Side-chain chemistry at a nanobody interface with an ArsR-type protein

A surface that mixes acidic, basic and nonpolar groups poses a chemical problem: a binder must cover the nonpolar parts while compensating the polar ones for the water they lose. The site studied here, on an HTH arsR-type domain-containing protein from Desulfurobacteriaceae, was of this kind, with glutamates, lysines and arginines lying among leucines and exposed backbone.

Target sequence: MKPQEFIEALRVLSDETRIRILKILEEGPAYLCQITAVLGFSPSTVSVHMKKLKQFGFVEDRKEGIKVLFNLSEPKNENLREILKSVLREAEEFPTVKGDRIKLKEATLDRVCPLGGEGEEEEG

Starting nanobody (VHH): EVQLVESGGGLVQAGGSLRLSCAASGSITGINSVGWYRQAPGKQRVVVASILRSGILQYSNSVKGRFTISRDNAKNTVYLQMNSLKPEDTAVYYCWLYDGIWTRYWGQGTQVTVSS

Here is the predicted structure of the unmutated complex.
Amino acid sequence: MKPQEFIEALRVLSDETRIRILKILEEGPAYLCQITAVLGFSPSTVSVHMKKLKQFGFVEDRKEGIKVLFNLSEPKNENLREILKSVLREAEEFPTVKGDRIKLKEATLDRVCPLGGEGEEEEG
Amino acid sequence: EVQLVESGGGLVQAGGSLRLSCAASGSITGINSVGWYRQAPGKQRVVVASILRSGILQYSNSVKGRFTISRDNAKNTVYLQMNSLKPEDTAVYYCWLYDGIWTRYWGQGTQVTVSS
């Protein structure tokens, strides 16, 4: 990994909103609308954060019809993997992370996503 | 690789109960979260219940108060107790595991059919 890429990856991890996203995904896989509902930001704001996290392999996505499911990923760089683990361990005690867990209980697909009811069509 | 086998489905009249089991071939003690989704013919899968890493229980609105998810790590099994069943609950039910990186889905599922 080039030094500038490594520094950029650290900048991505240095944002509390992105740390909160990573802690949400540590709990379980989540759709974008679930993440936005927990964080209280706009979908476009959260989408920008997700793109930054994907850039360095901290998260990945899978298409499920018109929706995108996110999960944690392991960056290829071993030192970044260890740094990520340490960041997530430190964040366990963040008041914001604890608050997000309370909200996450009710942030199910059918409650917080516009097309989250049963029988939602997949994009073909 | 961990394999999952769902069982306990069947035909039941509306108002009835079923208990689904999901047996894992390996340990689930270190698994971040577990859950159940269902898929009716021609429809997208919908997550109906889950247990998150911190122990938080989630239920969809359509099943809250009627379904109870549990896990028994010693038996490597996830359960779904389904009470007060409705025709709308008719679907193939699958369990899933999330290890923090990947969600794994296995088996053919177990069919639940609720007649009115």
């Amino acid at each position: 990994m080039k030094p500038q890429e490594f520094i950029e990856a650290l900048r991505v991890l240095s944002d509390e909103t992105r740390i909160r996203i990573l802690k949400i995904l540590e709990e379980g896989p989540a759709y974008l609308c679930q993440i936005t509902a927990v964080l209280g930001f706009s979908p476009s704001t959260v989408s920008v954060h997700m793109k930054k996290l994907k850039q360095f392999g901290f998260v990945e996505d899978r298409k499920e019809g018109i929706k995108v499911l996110f999960n944690l990923s392991e960056p290829k760089n071993e030192n970044l993997r260890e740094i990520l683990k340490s960041v997530l361990r430190e964040a366990e005690e963040f008041p914001t992370v604890k608050g997000d867990r309370i909200k996450l209980k009710e942030a199910t697909l059918d409650r917080v996503c516009p097309l989250g009811g049963e029988g939602e069509e997949e994009e073909g | 690789e961990v394999q999952l086998v769902e069982s306990g489905g069947g035909l039941v009249q509306a108002g009835g109960s079923l208990r689904l089991s999901c047996a894992a071939s390996g340990s689930i003690t270190g698994i971040n979260s577990v859950g159940w989704y269902r898929q009716a013919p021609g429809k997208q899968r919908v997550v109906v219940a889950s247990i998150l890493r911190s122990g938080i229980l989630q239920y969809s609105n359509s099943v809250k108060g009627r379904f109870t998810i549990s896990r028994d790590n010693a038996k490597n099994t996830v359960y779904l107790q389904m009470n007060s069943l409705k025709p709308e609950d008719t679907a193939v039910y699958y369990c899933w595991l999330y290890d923090g990186i990947w969600t794994r889905y296995w088996g053919q599922g177990t069919q639940v059919t609720v007649s009115s």

All structures and binding effects were computed estimates that would need confirming by experiment. Residues were numbered sequentially along each chain, without an antibody scheme.

In the starting model, the binder's CDR1 and CDR2 met target Glu26 and Glu27, and CDR2 continued along the target from Arg101 to Arg111. CDR3 lay against target Pro29 and Asn71. Each design was made from the running best, initially this nanobody, and its substitutions were kept only if the prediction improved.

1. With p.Leu52Val and p.Tyr98Phe in place, the target was predicted to be engaged worse than by the running best. In CDR2, the shorter valine still touched target Glu27 but no longer reached target Leu104. In CDR3, phenylalanine lacked tyrosine's hydroxyl, and hydrogen bonds to the target backbone at Leu25 and Leu72 disappeared. Either loss could have been responsible.

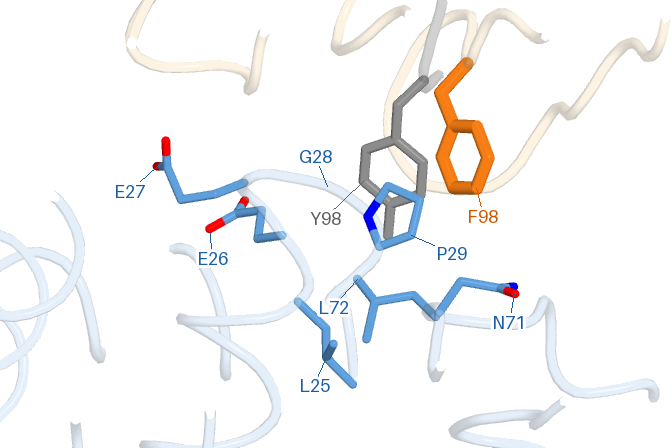
Binder p.Tyr98Phe, with the old side chain gray, the new one orange, and target residues including Leu25, Pro29 and Leu72 blue. In every panel, a dashed line is a polar contact in that particular model; the text goes by what most predictions agree on, which may be fewer bonds.

2. The pair p.Tyr59Asp and p.Ile101Gln was about neutral for predicted binding. CDR2 Asp59 kept the backbone hydrogen bond to target Arg111 and added a salt bridge. Perhaps offsetting this, CDR3 position 101 lost its bond to target Asn71, and framework Lys64 its salt bridge to target Glu106.

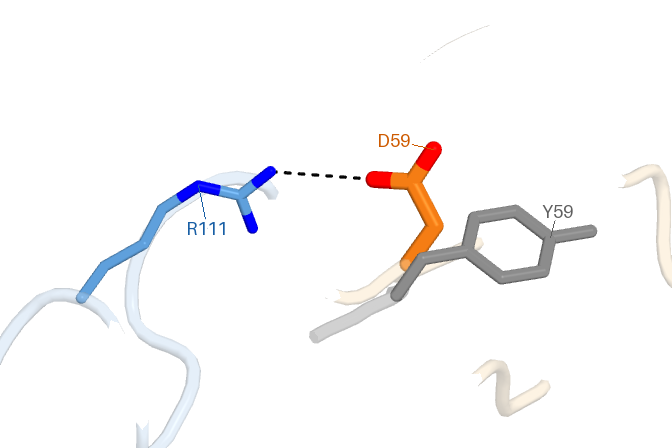
Binder p.Tyr59Asp beside target Arg111.

3. On introducing p.Leu52Asn and p.Gly100Leu, modelled binding deteriorated sharply versus the running best. No reliable complex emerged. A polar amide may have suited leucine's place against target Leu104 poorly, or CDR3 may have needed glycine's flexibility.

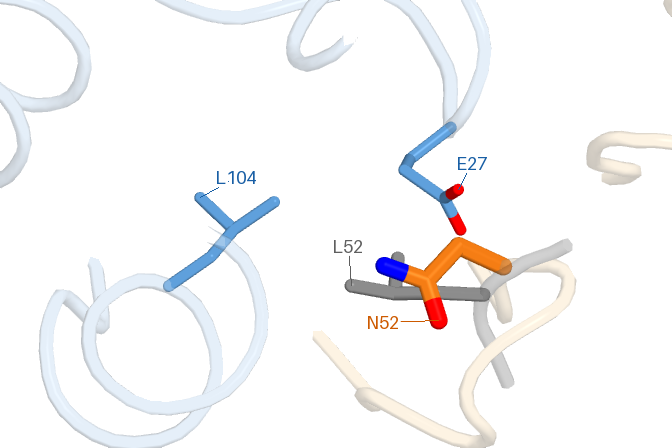
Binder p.Leu52Asn with target Glu27 and Leu104.

4. With p.Ser54Ile and p.Thr103Ile, predicted engagement roughly matched the running best. CDR2 Ile54 exchanged serine's side-chain hydrogen bond to target Glu27 for packing and retained the backbone bond, apparently a tolerable trade. CDR3 Ile103 made no lasting contact.

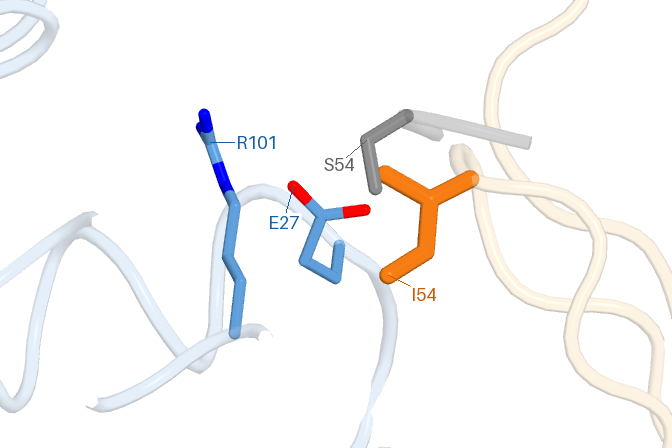
Binder p.Ser54Ile with target Glu27 and Arg101.

5. Together, p.Ser33Met and p.Ile56Tyr were strongly unfavorable for computed binding. CDR1 Ser33 had hydrogen-bonded to the backbone of target Glu27, and CDR2 Ile56 had rested against target Arg101 and Lys105. Larger residues may have crowded these sites, but the binder could not be placed reliably enough to tell.

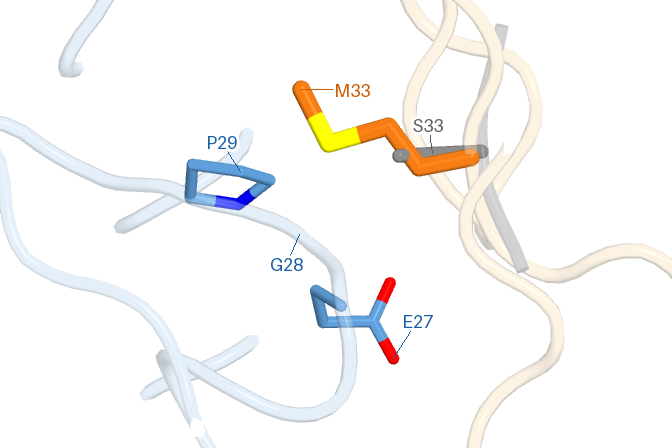
Binder p.Ser33Met with target Glu27, Gly28 and Pro29.

6. After p.Ser33Arg and p.Arg53Phe, predicted binding fell far below the running best. CDR2 Arg53 had formed salt bridges with target Glu26, Glu27 and Glu92, which uncharged phenylalanine could not replace. Binder Arg33 only grazed target Glu27, so the relocated positive charge seemingly offered little compensation.

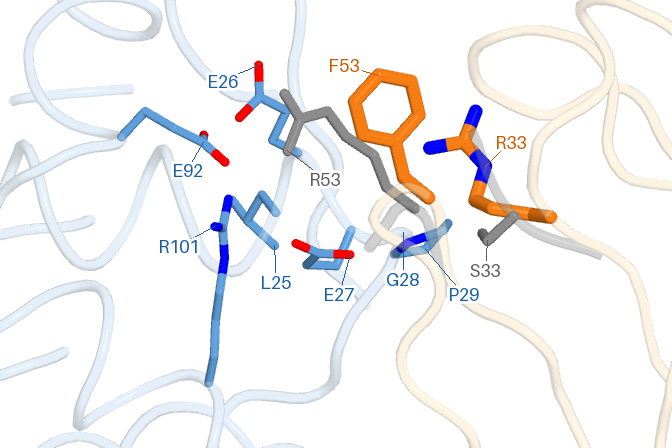
Binder p.Arg53Phe and p.Ser33Arg with target Glu26, Glu27 and Glu92.

7. With p.Ser33Thr and p.Ile101Ser in place, the target was engaged better in the model than by the running best. The substituted sites did not explain this, since they lost hydrogen bonds to target Glu27 and Asn71. The binder shifted, however, bringing framework Gln44, Val46 and Val47 against target Glu118, Gly117 and Asp110. Both substitutions were carried forward.

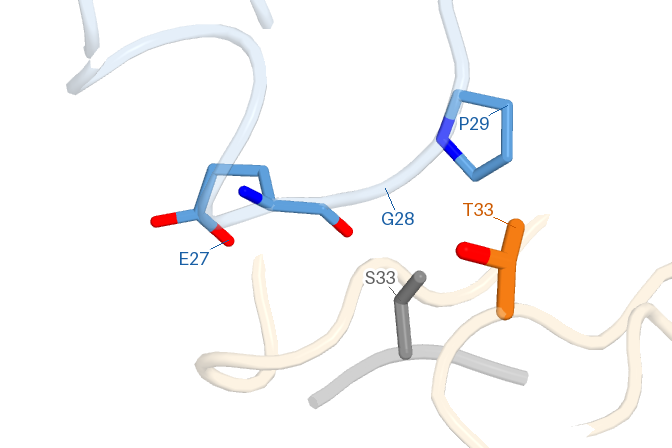
Binder p.Ser33Thr with target Glu27, Gly28 and Pro29.

8. Combining p.Leu57Ile and p.Arg104Leu was favorable for predicted binding. CDR3 position 104 gave up a hydrogen bond to target Tyr31 and settled against target Pro29 and Asn71, where the proline ring plausibly suited leucine. CDR2 position 57 stayed peripheral, while binder Arg53 regained salt bridges to target Glu27 and Glu92 as the pose moved. This design became the running best.

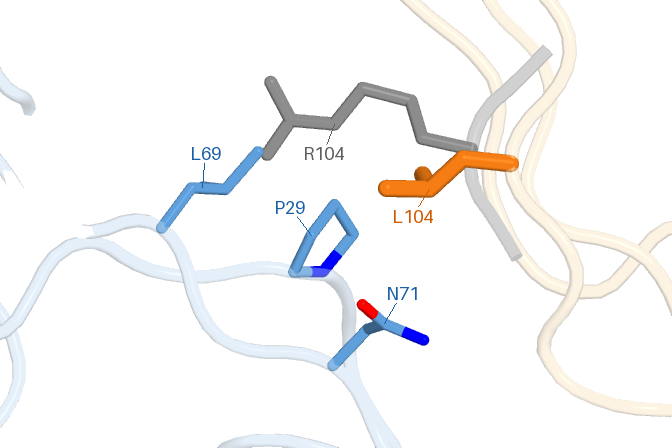
Binder p.Arg104Leu with target Pro29, Leu69 and Asn71, the old binder superposed on the new pose.

9. With p.Ser101Thr and p.Leu104Ser, computed binding deteriorated greatly versus the running best. Small, polar binder Ser104 lost the packing against target Pro29 and Asn71, and binder Thr101 made only glancing contact. Binder Tyr98 also lost its bonds to the target backbone, suggesting a wider disturbance of CDR3.

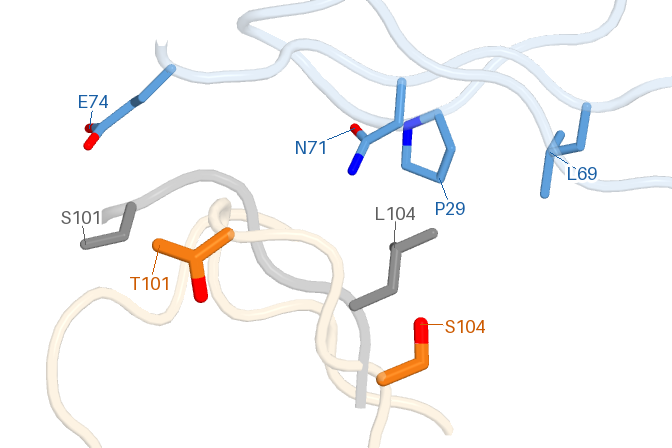
Binder p.Leu104Ser and p.Ser101Thr with target Pro29, Asn71 and Glu74.

10. The design bearing p.Ser54Phe and p.Ile56Leu was predicted to engage the target far worse than the running best. Binder Phe54 lost both hydrogen bonds to target Glu27 and leaned on target Arg101, which binder position 56 no longer touched. Binder Arg53 also lost its backbone pairing with that glutamate, as though the ring or the altered branching had displaced CDR2.

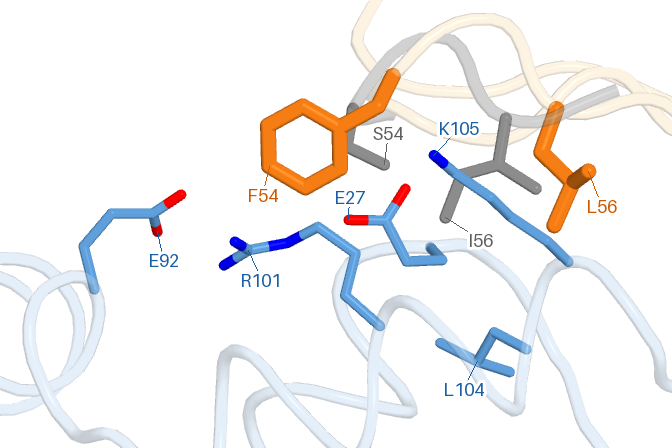
Binder p.Ser54Phe and p.Ile56Leu with target Glu27, Arg101 and Lys105.

11. The substitutions p.Trp102Phe and p.Thr103Arg were unfavorable for modelled binding. CDR3 Trp102 had spanned target Leu72, Ser73, Glu74, Leu84 and Leu88, whereas the smaller phenylalanine reached only target Glu26 and Leu72. Binder position 103 had no stable contact either way, making lost nonpolar burial the likelier cause.

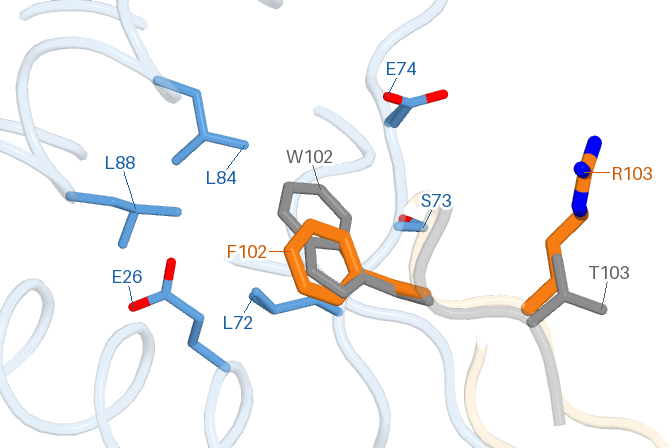
Binder p.Trp102Phe and p.Thr103Arg with target Glu26, Leu72, Leu84 and Leu88.

12. Following p.Leu52Ile and p.Ile57Thr, predicted binding dropped steeply from the running best. No dependable pose remained to explain why. Branching nearer the backbone may have spoiled the fit of binder position 52 against target Glu27 and Leu104, or threonine may have unsettled CDR2 itself.

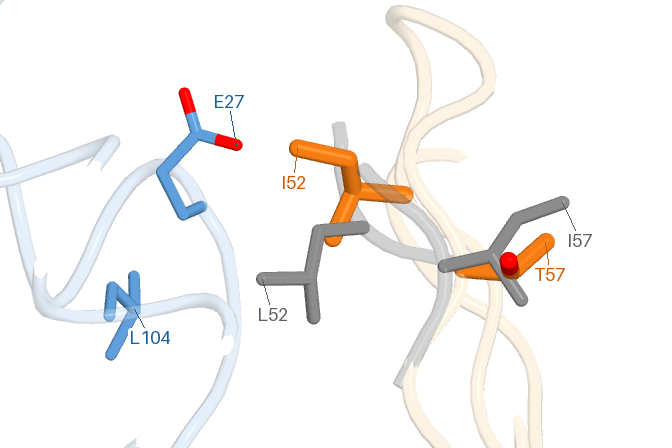
Binder p.Leu52Ile and p.Ile57Thr, superposed on the earlier pose, with target Glu27 and Leu104.

13. With p.Ser54Asn and p.Trp102Thr in place, computed engagement was far worse than for the running best. The binder's placement was uncertain. Threonine was probably too small for the target leucines that tryptophan had covered, although asparagine might also have disturbed the bonds to target Glu27.

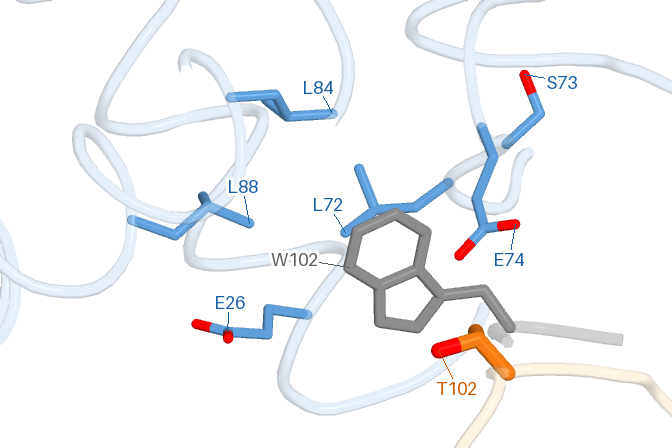
Binder p.Trp102Thr, superposed on the earlier pose, with target Leu72, Leu84 and Leu88.

14. Pairing p.Trp102Phe with p.Leu104Arg was highly unfavorable for predicted binding. Binder Phe102 again missed target Leu84 and Leu88. Binder Arg104 traded leucine's packing for a salt bridge to target Glu64, near the like charge of target Arg62, and binder Arg53 lost salt bridges. The larger decline than in design 11 was consistent with a preference for leucine at binder position 104.

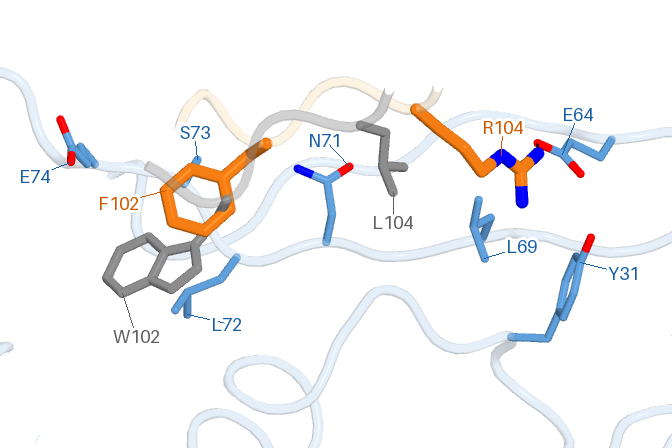
Binder p.Trp102Phe and p.Leu104Arg with target Glu64, Asn71, Leu72 and Glu74.

15. On making p.Thr33Tyr and p.Arg53Tyr, modelled binding deteriorated versus the running best. Binder Tyr53 preserved arginine's packing and backbone bonds but could not form salt bridges with the target glutamates. Binder Tyr33 lay against target Gly28 and Pro29 without threonine's hydrogen bond to target Glu27. Aromatic packing apparently did not repay these polar losses.

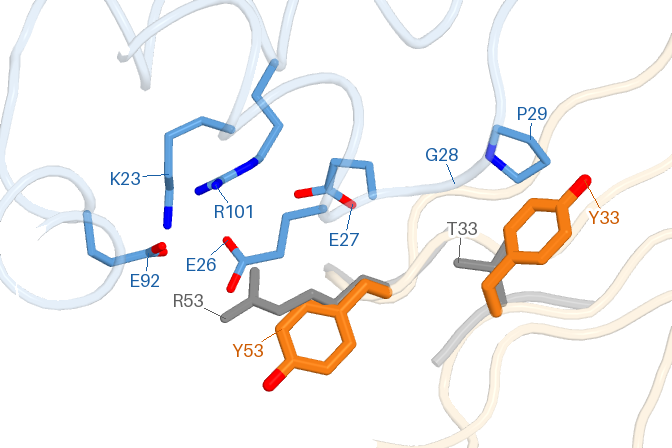
Binder p.Arg53Tyr and p.Thr33Tyr with target Glu26, Glu27, Pro29 and Glu92.

16. With p.Thr33Ser and p.Thr103Arg in place, the target was predicted to be engaged better than by the running best. Binder Ser33 kept the hydrogen bond to the backbone of target Glu27 and shed the packing against target Gly28, while binder Arg103 found no consistent partner. The contacts thus left the gain unexplained. Both substitutions were retained.

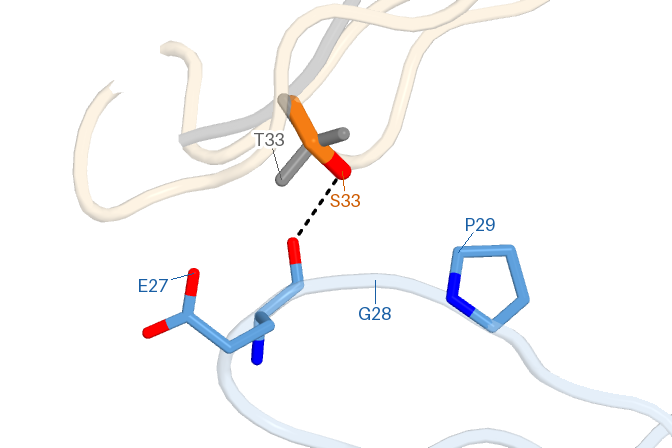
Binder p.Thr33Ser with target Glu27, Gly28 and Pro29.

17. The CDR2 pair p.Gln58Leu and p.Tyr59Arg was unfavorable for computed binding. Lacking an amide, binder Leu58 lost the hydrogen bond to the backbone of target Leu104, along with packing against target Lys105 and Thr108. Binder Arg59 lost the backbone bond to target Arg111, possibly through charge repulsion.

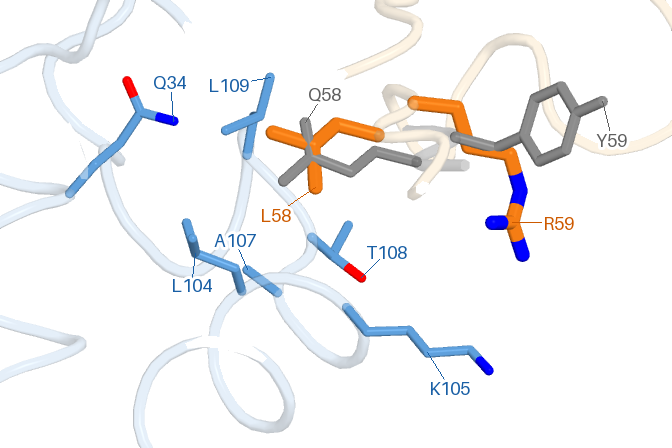
Binder p.Gln58Leu and p.Tyr59Arg with target Leu104, Lys105 and Thr108.

18. After p.Leu52Asp and p.Tyr98Leu, predicted binding deteriorated severely versus the running best. No trustworthy arrangement was found. In the previous pose, aspartate would have put a negative charge beside target Glu27, and leucine could not have supplied tyrosine's hydrogen bonds to the target backbone.

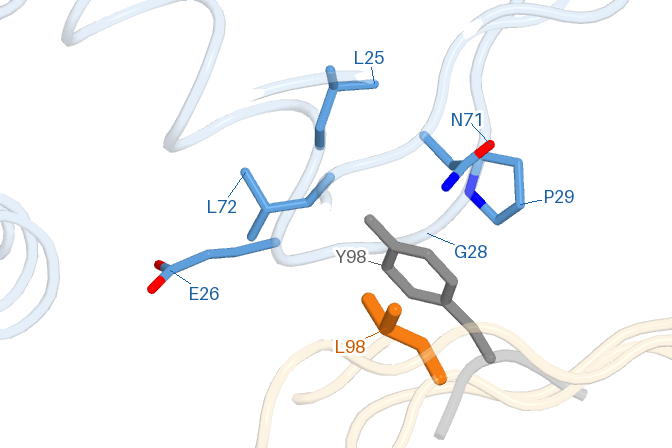
Binder p.Tyr98Leu with target Leu25, Pro29, Asn71 and Leu72.

19. With p.Ile56Lys and p.Ser101Asn, modelled engagement was far poorer than for the running best. Binder Lys56 still touched target Lys105 but left target Arg101, and may have been repelled by both. The pose moved, costing binder Arg53 and Ser54 hydrogen bonds to target Glu27. Binder Asn101 remained marginal to the interface.

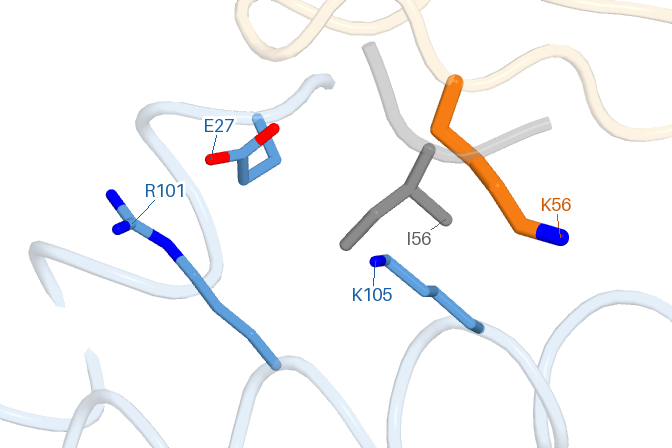
Binder p.Ile56Lys with target Glu27, Arg101 and Lys105.

Design 16 was the best overall, with a confidently modelled interface and far better predicted binding than the start. It carried p.Leu57Ile, p.Ile101Ser, p.Thr103Arg and p.Arg104Leu, position 33 having returned to serine.

Final nanobody: EVQLVESGGGLVQAGGSLRLSCAASGSITGINSVGWYRQAPGKQRVVVASILRSGIIQYSNSVKGRFTISRDNAKNTVYLQMNSLKPEDTAVYYCWLYDGSWRLYWGQGTQVTVSS

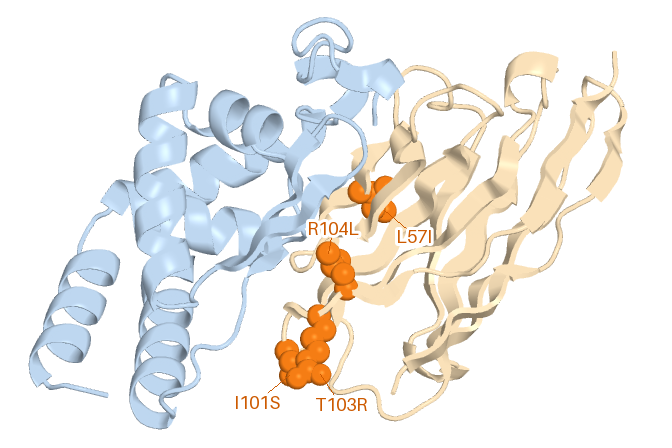
The final complex, with the target pale blue, the binder pale orange and side chains differing from the start as orange spheres.

Because substitutions came in pairs, preferences at single positions remained inferences. In CDR2, the predictions favored Leu52 against target Glu27 and Leu104, positively charged Arg53 among the target glutamates, nonpolar Ile56 along target Arg101 and Lys105, and the Gln58 amide on the target backbone. Small hydroxyl-bearing residues suited binder positions 33 and 54, although isoleucine was tolerated at 54. In CDR3, they favored Tyr98 for both ring and hydroxyl, the broad Trp102 ring over target Leu72, Leu84 and Leu88, and aliphatic Leu104 against target Pro29.

The changes to avoid in the binder, by the same predictions, were reshaping or adding polarity at 52, removing the charge at 53, and placing bulky residues at 33, an aromatic ring at 54 or 56, or a positive charge at 56. Designs that shrank Trp102 or gave up the hydrogen-bonding groups of Gln58 or Tyr98 were likewise disfavored.